# Side-chain replacements in a minibinder against a DUF3106 protein

The target was a DUF3106 domain-containing protein from a Xanthomonadales bacterium.

Target sequence: MNTPLRLLSTALTLSLSMLVAMPAAAHQPDPVRQAERAGRWLQLDPQQVEQLAHFFTDVRLQRVSRRSDLRDQLLAVLTPEQRIRWQELRGQGPRWQDVDMGLEERLSWWQSALDLSQSQLAQIRQQLQQARSQAQQTRAERRAELEAIVGTDKAQRIAEWADRRRR

Starting binder sequence: DDAAVIMEIILMSLDLEDLVDNAYELYKATKDPDEKRELREFFIAQIEEGIRAIRELAKDSGSDTAREVAEDILETFEEILRWLRRR

Co-folded model of the target and the binder:
């Protein structure tokens, strides 16, 4: 069985976005319009649509905050000299042709590029593994909040469907 | 009109939005032209996989409504792909 959620989650590296020259409607839909469309699809009342608009707004704010927090956590592991070198190496990351490059291969690249100690490598590995776990938790939190907005009857059907899909 | 499938499609689209946003930040940070080109190709492949996953979910549901929802949501990502391919 194809596992779409896992595929999107496990392939999460910093992704290239070409949003600079894209139309506003194409690259980042307005949270209010997004909520209105979803409300029509899910037959939600106006209060539920308002809650959904706040939900989509919060998703976007969380996205920025989460990225900033991870960056700060990783940089805190580095020495001042390593941070300077990291800034010089920004954008030169691991080989891009290898779409299957896993966590350990990416860490090996960083270890070599920054001359990381074993202690630093262990801390970075822990931070990255926590970030992956947080991403899975974030999806669960989004599902729970969305279920709460939609209502108990529809939420129960969603949970039953999701359970069947995982089996 | 299957609320369960529609909700899952919405959740998957948020994951894909996360991917696209992260891709943009990495692309902005990448200065070397060869690396920017390789990075773009990598993200095109990842976005294509996400689109395929959403379409598969809608198709597997057997719901015409779910398919319509999926295509509506995916219009934005298809435009992003077209833009990326022209770069």
């Amino acid at each position: 069985m194809n596992t779409p959620l896992r595929l999107l989650s496990t392939a999460l590296t910093l992704s290239l976005s070409m949003l600079v020259a894209m139309p506003a409607a194409a690259h980042q839909p307005d949270p209010v319009r997004q909520a209105e469309r979803a409300g029509r699809w899910l037959q939600l009342d106006p209060q539920q649509v308002e809650q959904l608009a706040h939900f989509f707004t919060d998703v976007r704010l969380q996205r920025v905050s989460r990225r900033s927090d991870l960056r700060d956590q990783l940089l805190a592991v580095l020495t001042p000299e390593q941070r300077i070198r990291w800034q010089e190496l920004r954008g030169q990351g691991p080989r891009w042709q290898d779409v299957d490059m896993g966590l350990e291969e990416r860490l090996s690249w960083w270890q070599s590029a920054l001359d990381l100690s074993q202690s630093q490598l262990a801390q970075i590995r822990q931070q990255l593994q926590q970030a992956r776990s947080q991403a899975q938790q974030t999806r669960a939190e989004r599902r729970a909040e969305l279920e709460a907005i939609v209502g108990t009857d529809k939420a129960q059907r969603i949970a039953e469907w999701a359970d069947r899909r995982r089996r | 009109d299957d609320a369960a499938v529609i909700m899952e499609i919405i959740l998957m689209s948020l994951d894909l939005e996360d991917l696209v946003d992260n891709a943009y930040e990495l692309y902005k940070a990448t200065k070397d032209p060869d690396e920017k080109r390789e990075l773009r190709e990598f993200f095109i492949a990842q976005i294509e996989e996400g689109i395929r996953a959403i379409r598969e979910l809608a198709k597997d549901s057997g719901s015409d409504t779910a398919r319509e929802v999926a295509e509506d949501i995916l219009e934005t990502f298809e435009e992003i792909l077209r833009w990326l391919r022209r770069r």

All structures and binding outcomes were predicted from computer models, not measured.

## E to I at position 8, L to D at 11, L to H at 19

On the binder's first helix, E8 formed salt bridges with target R139 and R143, L11 lay against target R142, R143 and L146, and L19 grazed target A11. The binder bearing these replacements was predicted to fall far short of the starting design.

I8 met target I158 and W161 but could form no salt bridges, while D11 paired with target R142 and R143 and left L146. The new ion pairs apparently could not repay the lost pairs and hydrophobic packing.

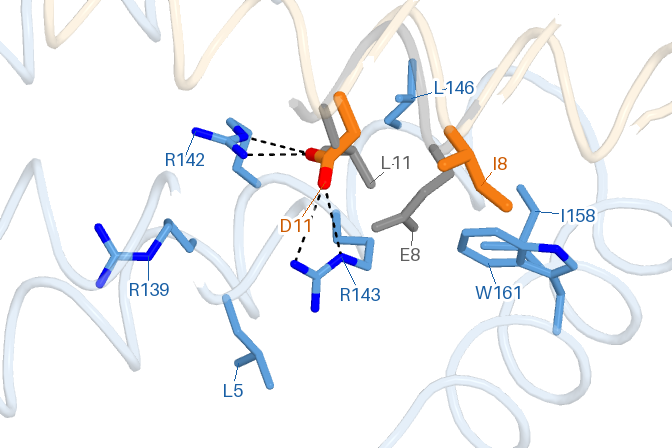
E to I at position 8 and L to D at 11 near target R139, R142 and R143, with old side chains gray, new ones orange and target residues blue. Throughout, dashed lines are the polar contacts of just the one model drawn; the discussion ignores those that don't recur across predictions.

## E to Q at position 17, F to I at 43, D to L at 72

Binder E17 bonded to target Q34 and R63, F43 touched target L14, and D72 paired with target R37. Predicted binding weakened relative to the working design, still the starting sequence.

Q17 kept only a hydrogen bond to target R63, I43 lost contact, and L72 retained just target W41. Removing two acids that faced arginines was a plausible cause.

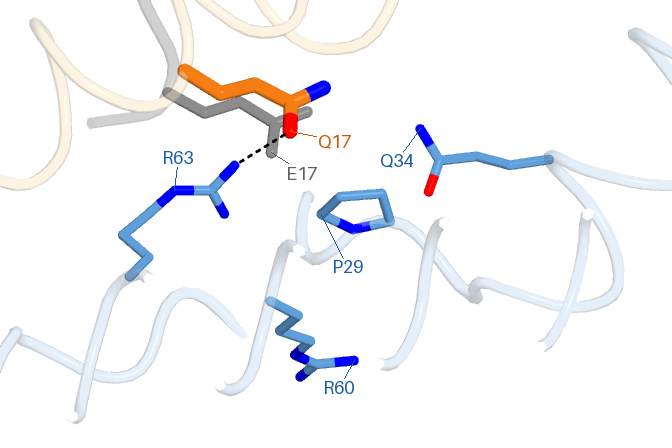
E to Q at position 17 beside target Q34 and R63.

## E to K at position 17, L to A at 19, A to L at 53

Binder E17 engaged target Q34 and R63, whereas L19 scarcely reached the target and A53 had no steady partner. These replacements rendered the binder far less potent in the prediction.

The variant could not be placed reliably, leaving its contacts unknown. Repulsion between the new lysine and target R63 was one possible explanation.

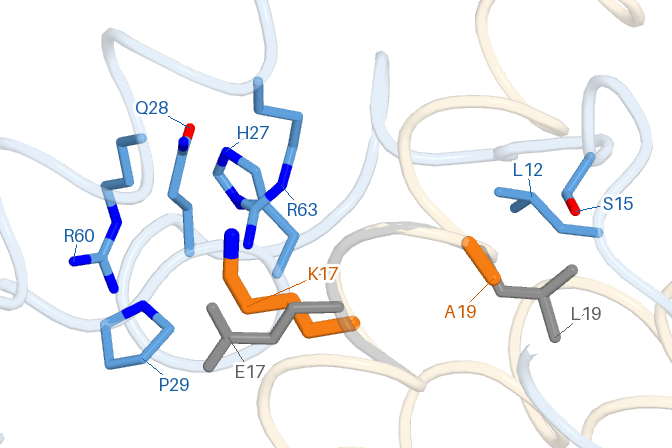
E to K at position 17 and L to A at 19, overlaid on the earlier pose near target S15, R60 and R63.

## E to K at position 17, E to L at 35, D to N at 72

Binder E17 and D72 formed salt bridges with target R63 and R37, and E35 rested against target Q92. The computed verdict was a severely impaired binder.

Again no trustworthy arrangement emerged. Losing three acids and adding a lysine probably suited this arginine-rich surface poorly.

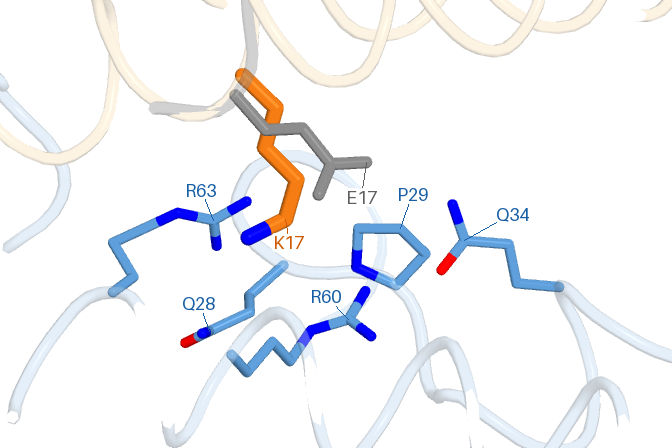
E to K at position 17, overlaid on the earlier pose near target Q34 and R63.

## Y to K at position 24, L to R at 26, I to V at 80

Binder L26 leaned on target W96, I80 brushed target H27, and Y24 had no stable contact. The variant was expected to bind less avidly than the working design.

R26 lay against target R95 instead of W96, K24 just reached target H27, and V80 lost touch. Trading a hydrophobic contact for neighboring positive charges likely contributed.

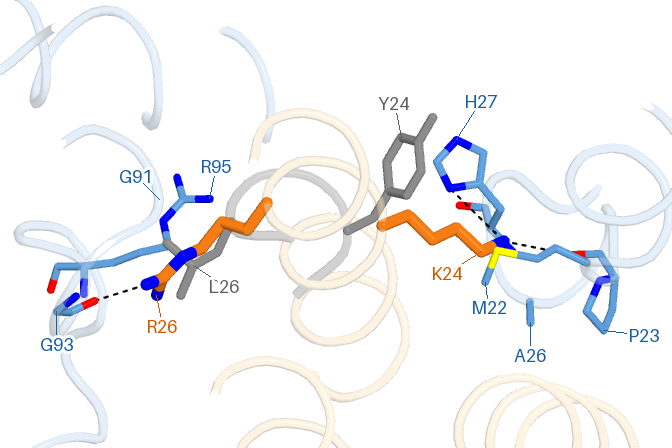
L to R at position 26 and Y to K at 24 near target R95 and H27.

## D to E at position 18, A to I at 23, I to E at 80

Binder D18 bridged target R63, R66 and R142, while A23 and I80 made only glancing contacts. Predicted affinity declined from that of the working design.

E18 kept a salt bridge only to target R66, and I23 met target L14. The binder shifted, drawing its A4 and V5 off target W161. That movement may have mattered more than any single side chain.

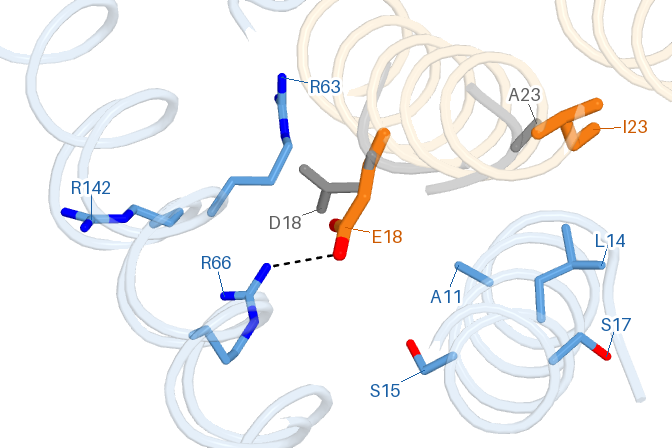
D to E at position 18 and A to I at 23 near target L14, R63, R66 and R142.

## M to L at position 12, L to Y at 26, A to I at 29

Along the first helix, binder M12 touched target P4, L26 touched target W96, and A29 grazed target R90. The modelled binder performed like the working design.

L12 preserved its contact, Y26 added target L14, S17 and M18, and I29 settled against target R90. The extra packing brought no evident benefit and was not retained.

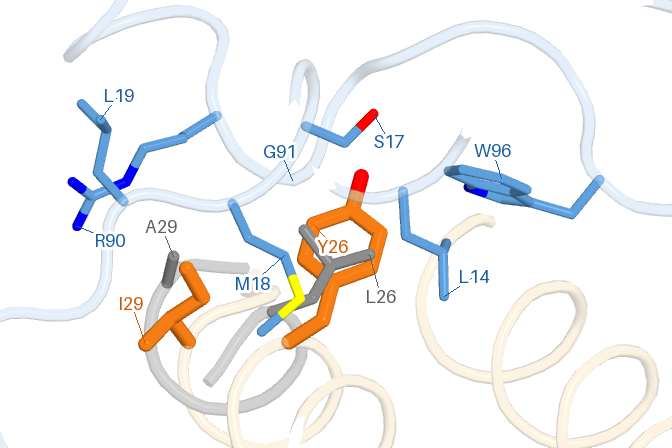
L to Y at position 26 and A to I at 29 near target M18, R90 and W96.

## E to D at position 8, N to R at 22, I to Y at 73

Binder E8 paired with target R139 and R143, N22 hydrogen-bonded to target R67, and I73 lay on target W41. Computed binding weakened greatly.

The shorter D8 reached only target R143, R22 brought positive charge beside target R67, and Y73 added target Q34. The binder moved, separating its M7 from target L42 and its L14 from target F55 and V59. Both poorer charge matching and disturbed packing probably counted.

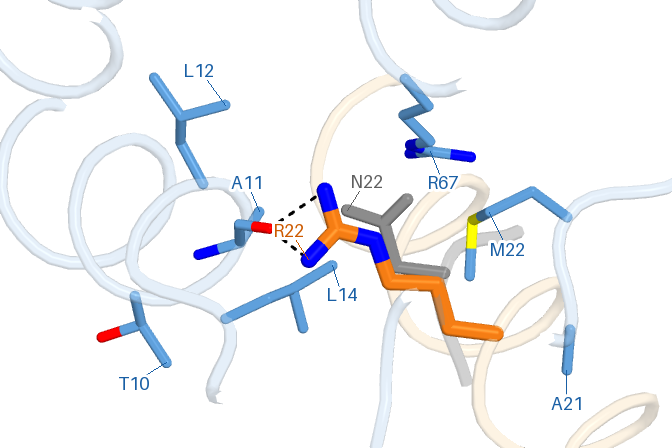
N to R at position 22 near target L14 and R67.

## L to F at position 39, Q to K at 46, D to E at 72

In the second helix, binder L39 touched target W96 and Q46 skimmed target V99. In the third, D72 engaged target R37 and W41. The replacements rendered the binder more potent in the prediction, and this became the working design.

In a shifted pose, F39 stayed on target W96, K46 had no steady partner, and E72 formed a salt bridge with target R40 and a hydrogen bond with W41. Aromatic packing and the longer acid could both have helped.

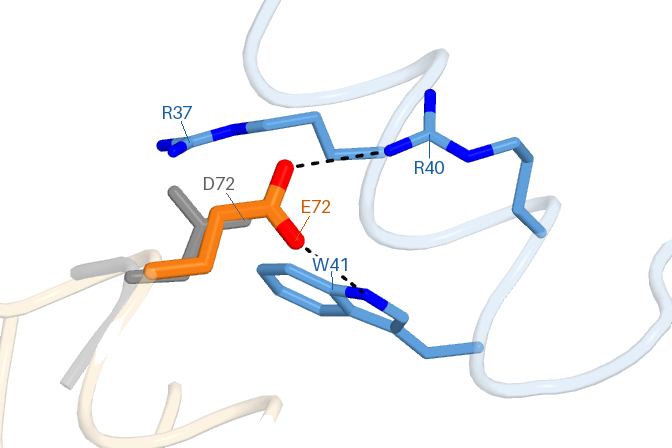
D to E at position 72 beside target R37, R40 and W41.

## A to Y at position 4, F to Y at 42, I to F at 80

Binder F42 now rested on target L8 and W96, while A4 and I80 lacked steady contacts. The predicted verdict was an equivalent binder, so the working design stood.

The pose moved, leaving Y4 unengaged and Y42 only brushing target L14. F80 gained target H27, perhaps offsetting the lost packing.

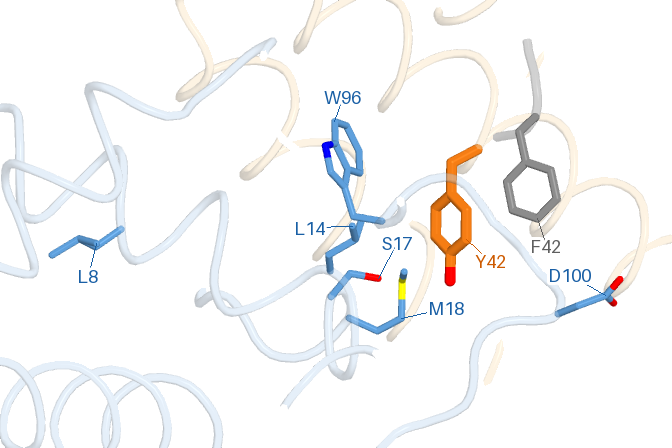
F to Y at position 42 near target L8, L14 and W96.

## T to I at position 30, E to N at 35, T to D at 76

Binder T30, in a loop, and E35, in the second helix, lightly touched the target around G91. T76 in the third helix had no steady partner. The variant was predicted to bind more avidly and became the working design.

N35 hydrogen-bonded to the target backbone at Q92 and W96, D76 paired with target R37, and I30 remained marginal. Giving that arginine an acidic partner was a plausible gain, although no replacement was tested alone.

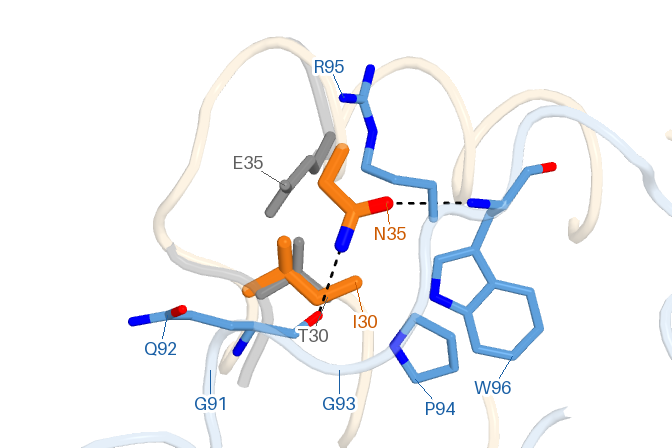
E to N at position 35 and T to I at 30 near target G91, Q92 and W96.

## A to T at position 3, M to I at 7, A to E at 29

Binder M7 nestled among target L42, L146 and V150, while A3 and A29 made faint contacts. The binder bearing these replacements was predicted to match the working design, which was kept.

I7 touched target L146 and E147, and T3 picked up target L42, possibly compensating for what the shorter isoleucine gave up.

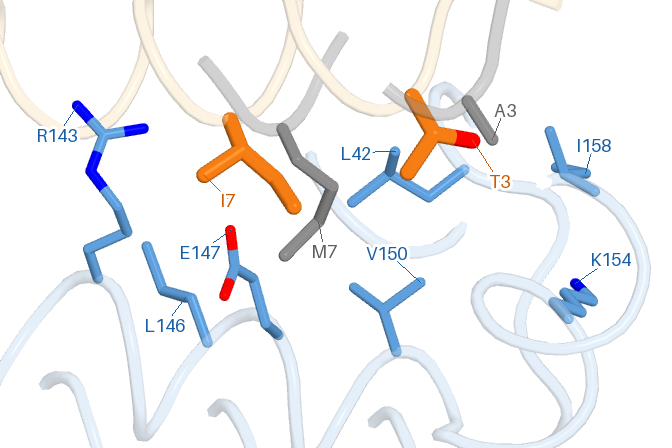
M to I at position 7 and A to T at 3 near target L42, L146 and V150.

## M to I at position 7, D to E at 18, A to E at 29

Binder M7 occupied the same hydrophobic patch, D18 bridged target R63 and R142, and A29 grazed target G91. Predicted binding was essentially unchanged, and the replacements were set aside.

I7 kept target L146 and V150. E18 lost the salt bridges, but E29 gained one with target R90, so gains and losses may have balanced.

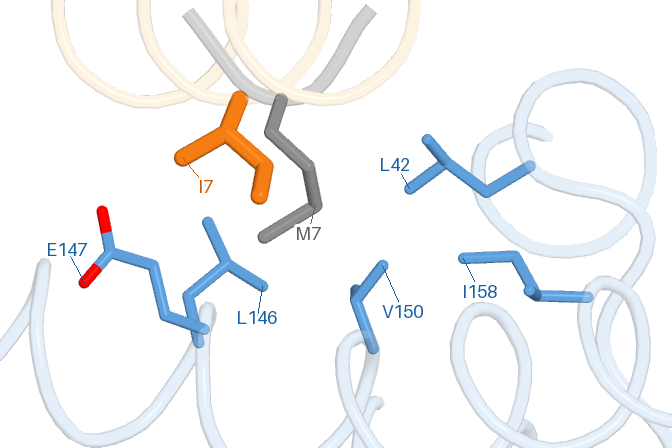
M to I at position 7 among target L42, L146, E147 and V150.

## D to Q at position 1, A to H at 29, N to V at 35

Binder D1 and A29 hardly touched the target, whereas N35 bonded to its backbone. The replacements left predicted potency neither higher nor lower and were not adopted.

V35 rested against target Q92 without the hydrogen bonds, and Q1 and H29 made no firm contacts. This suggested that the asparagine's bonds were dispensable.

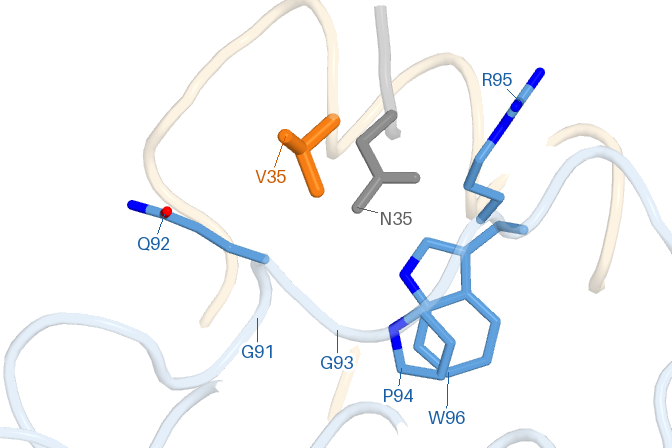
N to V at position 35 near target Q92, R95 and W96.

## L to S at position 14, L to M at 26, F to V at 42

Binder L14 sat against target F55, F56 and V59, while L26 and F42 both contacted target W96. The computed verdict was a greatly impaired binder.

S14 hydrogen-bonded to target R142 but left the hydrophobic cluster, and neither M26 nor V42 held target W96. Stripping two nonpolar patches at once likely explained the size of the loss.

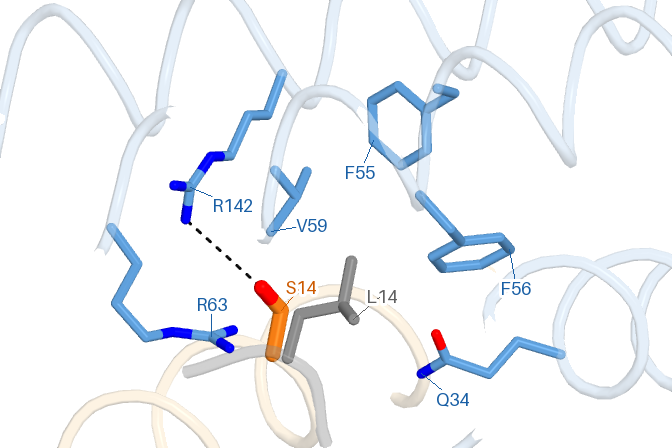
L to S at position 14 near target F55, F56, V59 and R142.

## A to Y at position 4, E to S at 17, D to M at 21

Binder E17 bonded to target Q34 and R63, D21 bonded to target Q28 and R67, and A4 skimmed target I158. The variant was expected to bind less avidly than the working design.

S17 scarcely reached target R63, M21 merely lay against it, and Y4 found no partner. The lost salt bridges and hydrogen bonds were the probable cost.

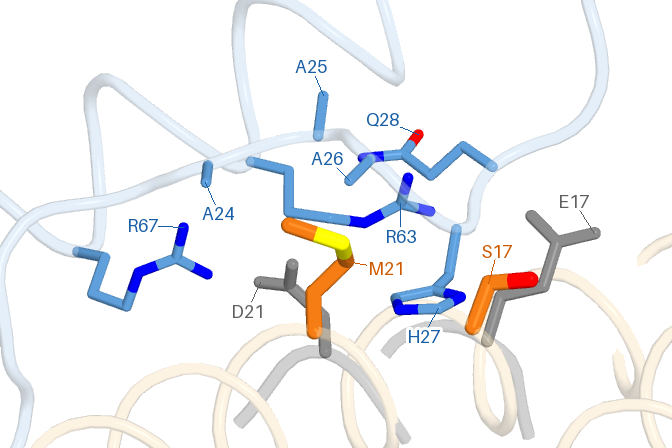
D to M at position 21 and E to S at 17 near target Q28, R63 and R67.

## Y to M at position 24, A to E at 29, F to Y at 39

Binder Y24 touched target M22 and H27, A29 grazed target G91, and F39 lay against target L14 and W96. Predicted affinity showed no real departure from the working design, which stayed in place.

M24 retained target H27, E29 only brushed target R90, and Y39 kept both partners. Either aromatic ring seemed acceptable at position 39.

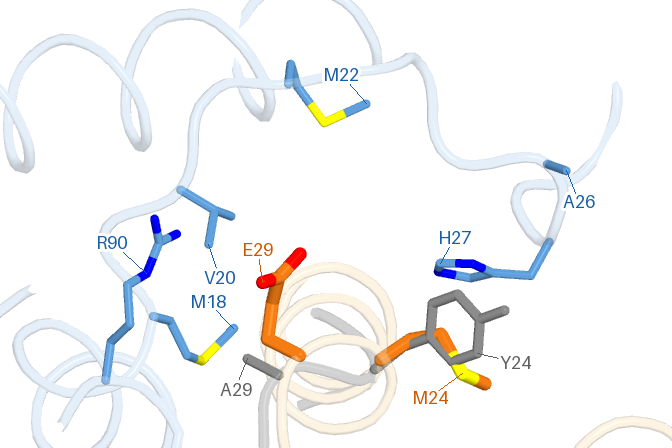
A to E at position 29 and Y to M at 24 near target M22, H27 and R90.

## A to F at position 4, D to Y at 21, I to Y at 80

Binder A4 skimmed target I158, D21 engaged target Q28, R63 and R67, and I80 touched target H27. The modelled binder performed like the working design and did not displace it.

F4 settled on target I158, and Y80 kept target H27. Y21 spread across target A26, Q28, R63, V64 and R67, and this broad packing may have made up for the lost salt bridge.

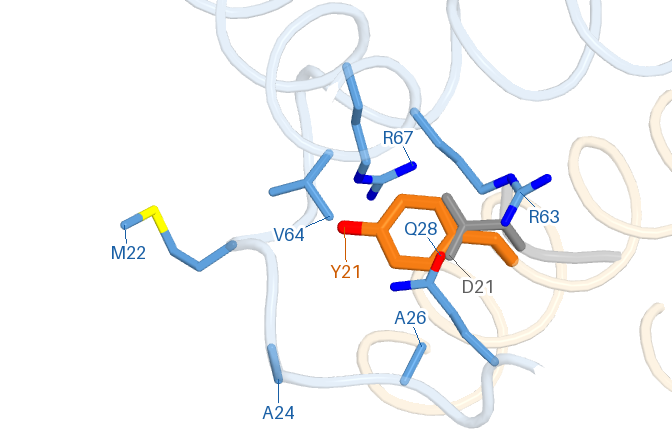
D to Y at position 21 near target Q28, R63, V64 and R67.

## The final design and what the target favored

The best design was predicted to bind far better than the start. It combined L to F at position 39, Q to K at 46 and D to E at 72 with T to I at 30, E to N at 35 and T to D at 76.

Final binder sequence: DDAAVIMEIILMSLDLEDLVDNAYELYKAIKDPDNKREFREFFIAKIEEGIRAIRELAKDSGSDTAREVAEEILEDFEEILRWLRRR

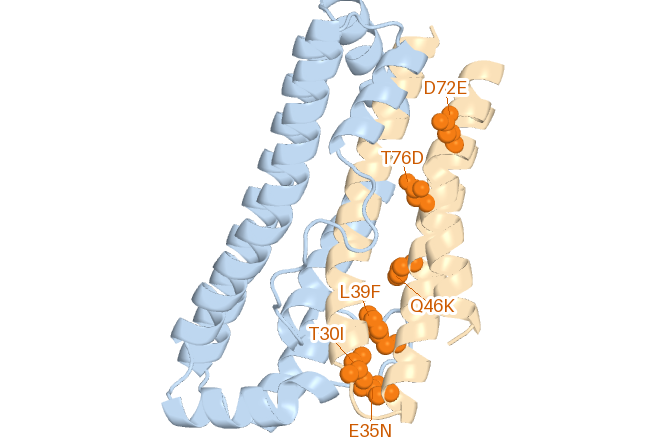
The final complex, with the target pale blue, the binder pale orange and side chains that differ from the start as orange spheres.

The predictions favored a first helix with hydrophobic side chains at positions 6, 7, 10, 11 and 14, facing target W41, L42, F55, F56, V59 and L146. Acids at binder positions 8, 15, 17, 18 and 21 flanked that stripe and met target R63, R67, R139, R142 and R143. Every design that replaced binder E17 fared worse, whereas position 21 accommodated tyrosine.

The predicted gains came outside that helix, in designs with an aromatic at binder position 39, joining L26 and F42 around target W96, and acids at 72 and 76 facing target R40 and R37. Because replacements always came in groups, these individual roles remained inferences.

The predictions disfavored positive charges at binder positions 17, 22 and 26, near target arginines, and small polar residues in place of binder L11 or L14. Extra bulk at the edge of the interface generally brought no predicted gain.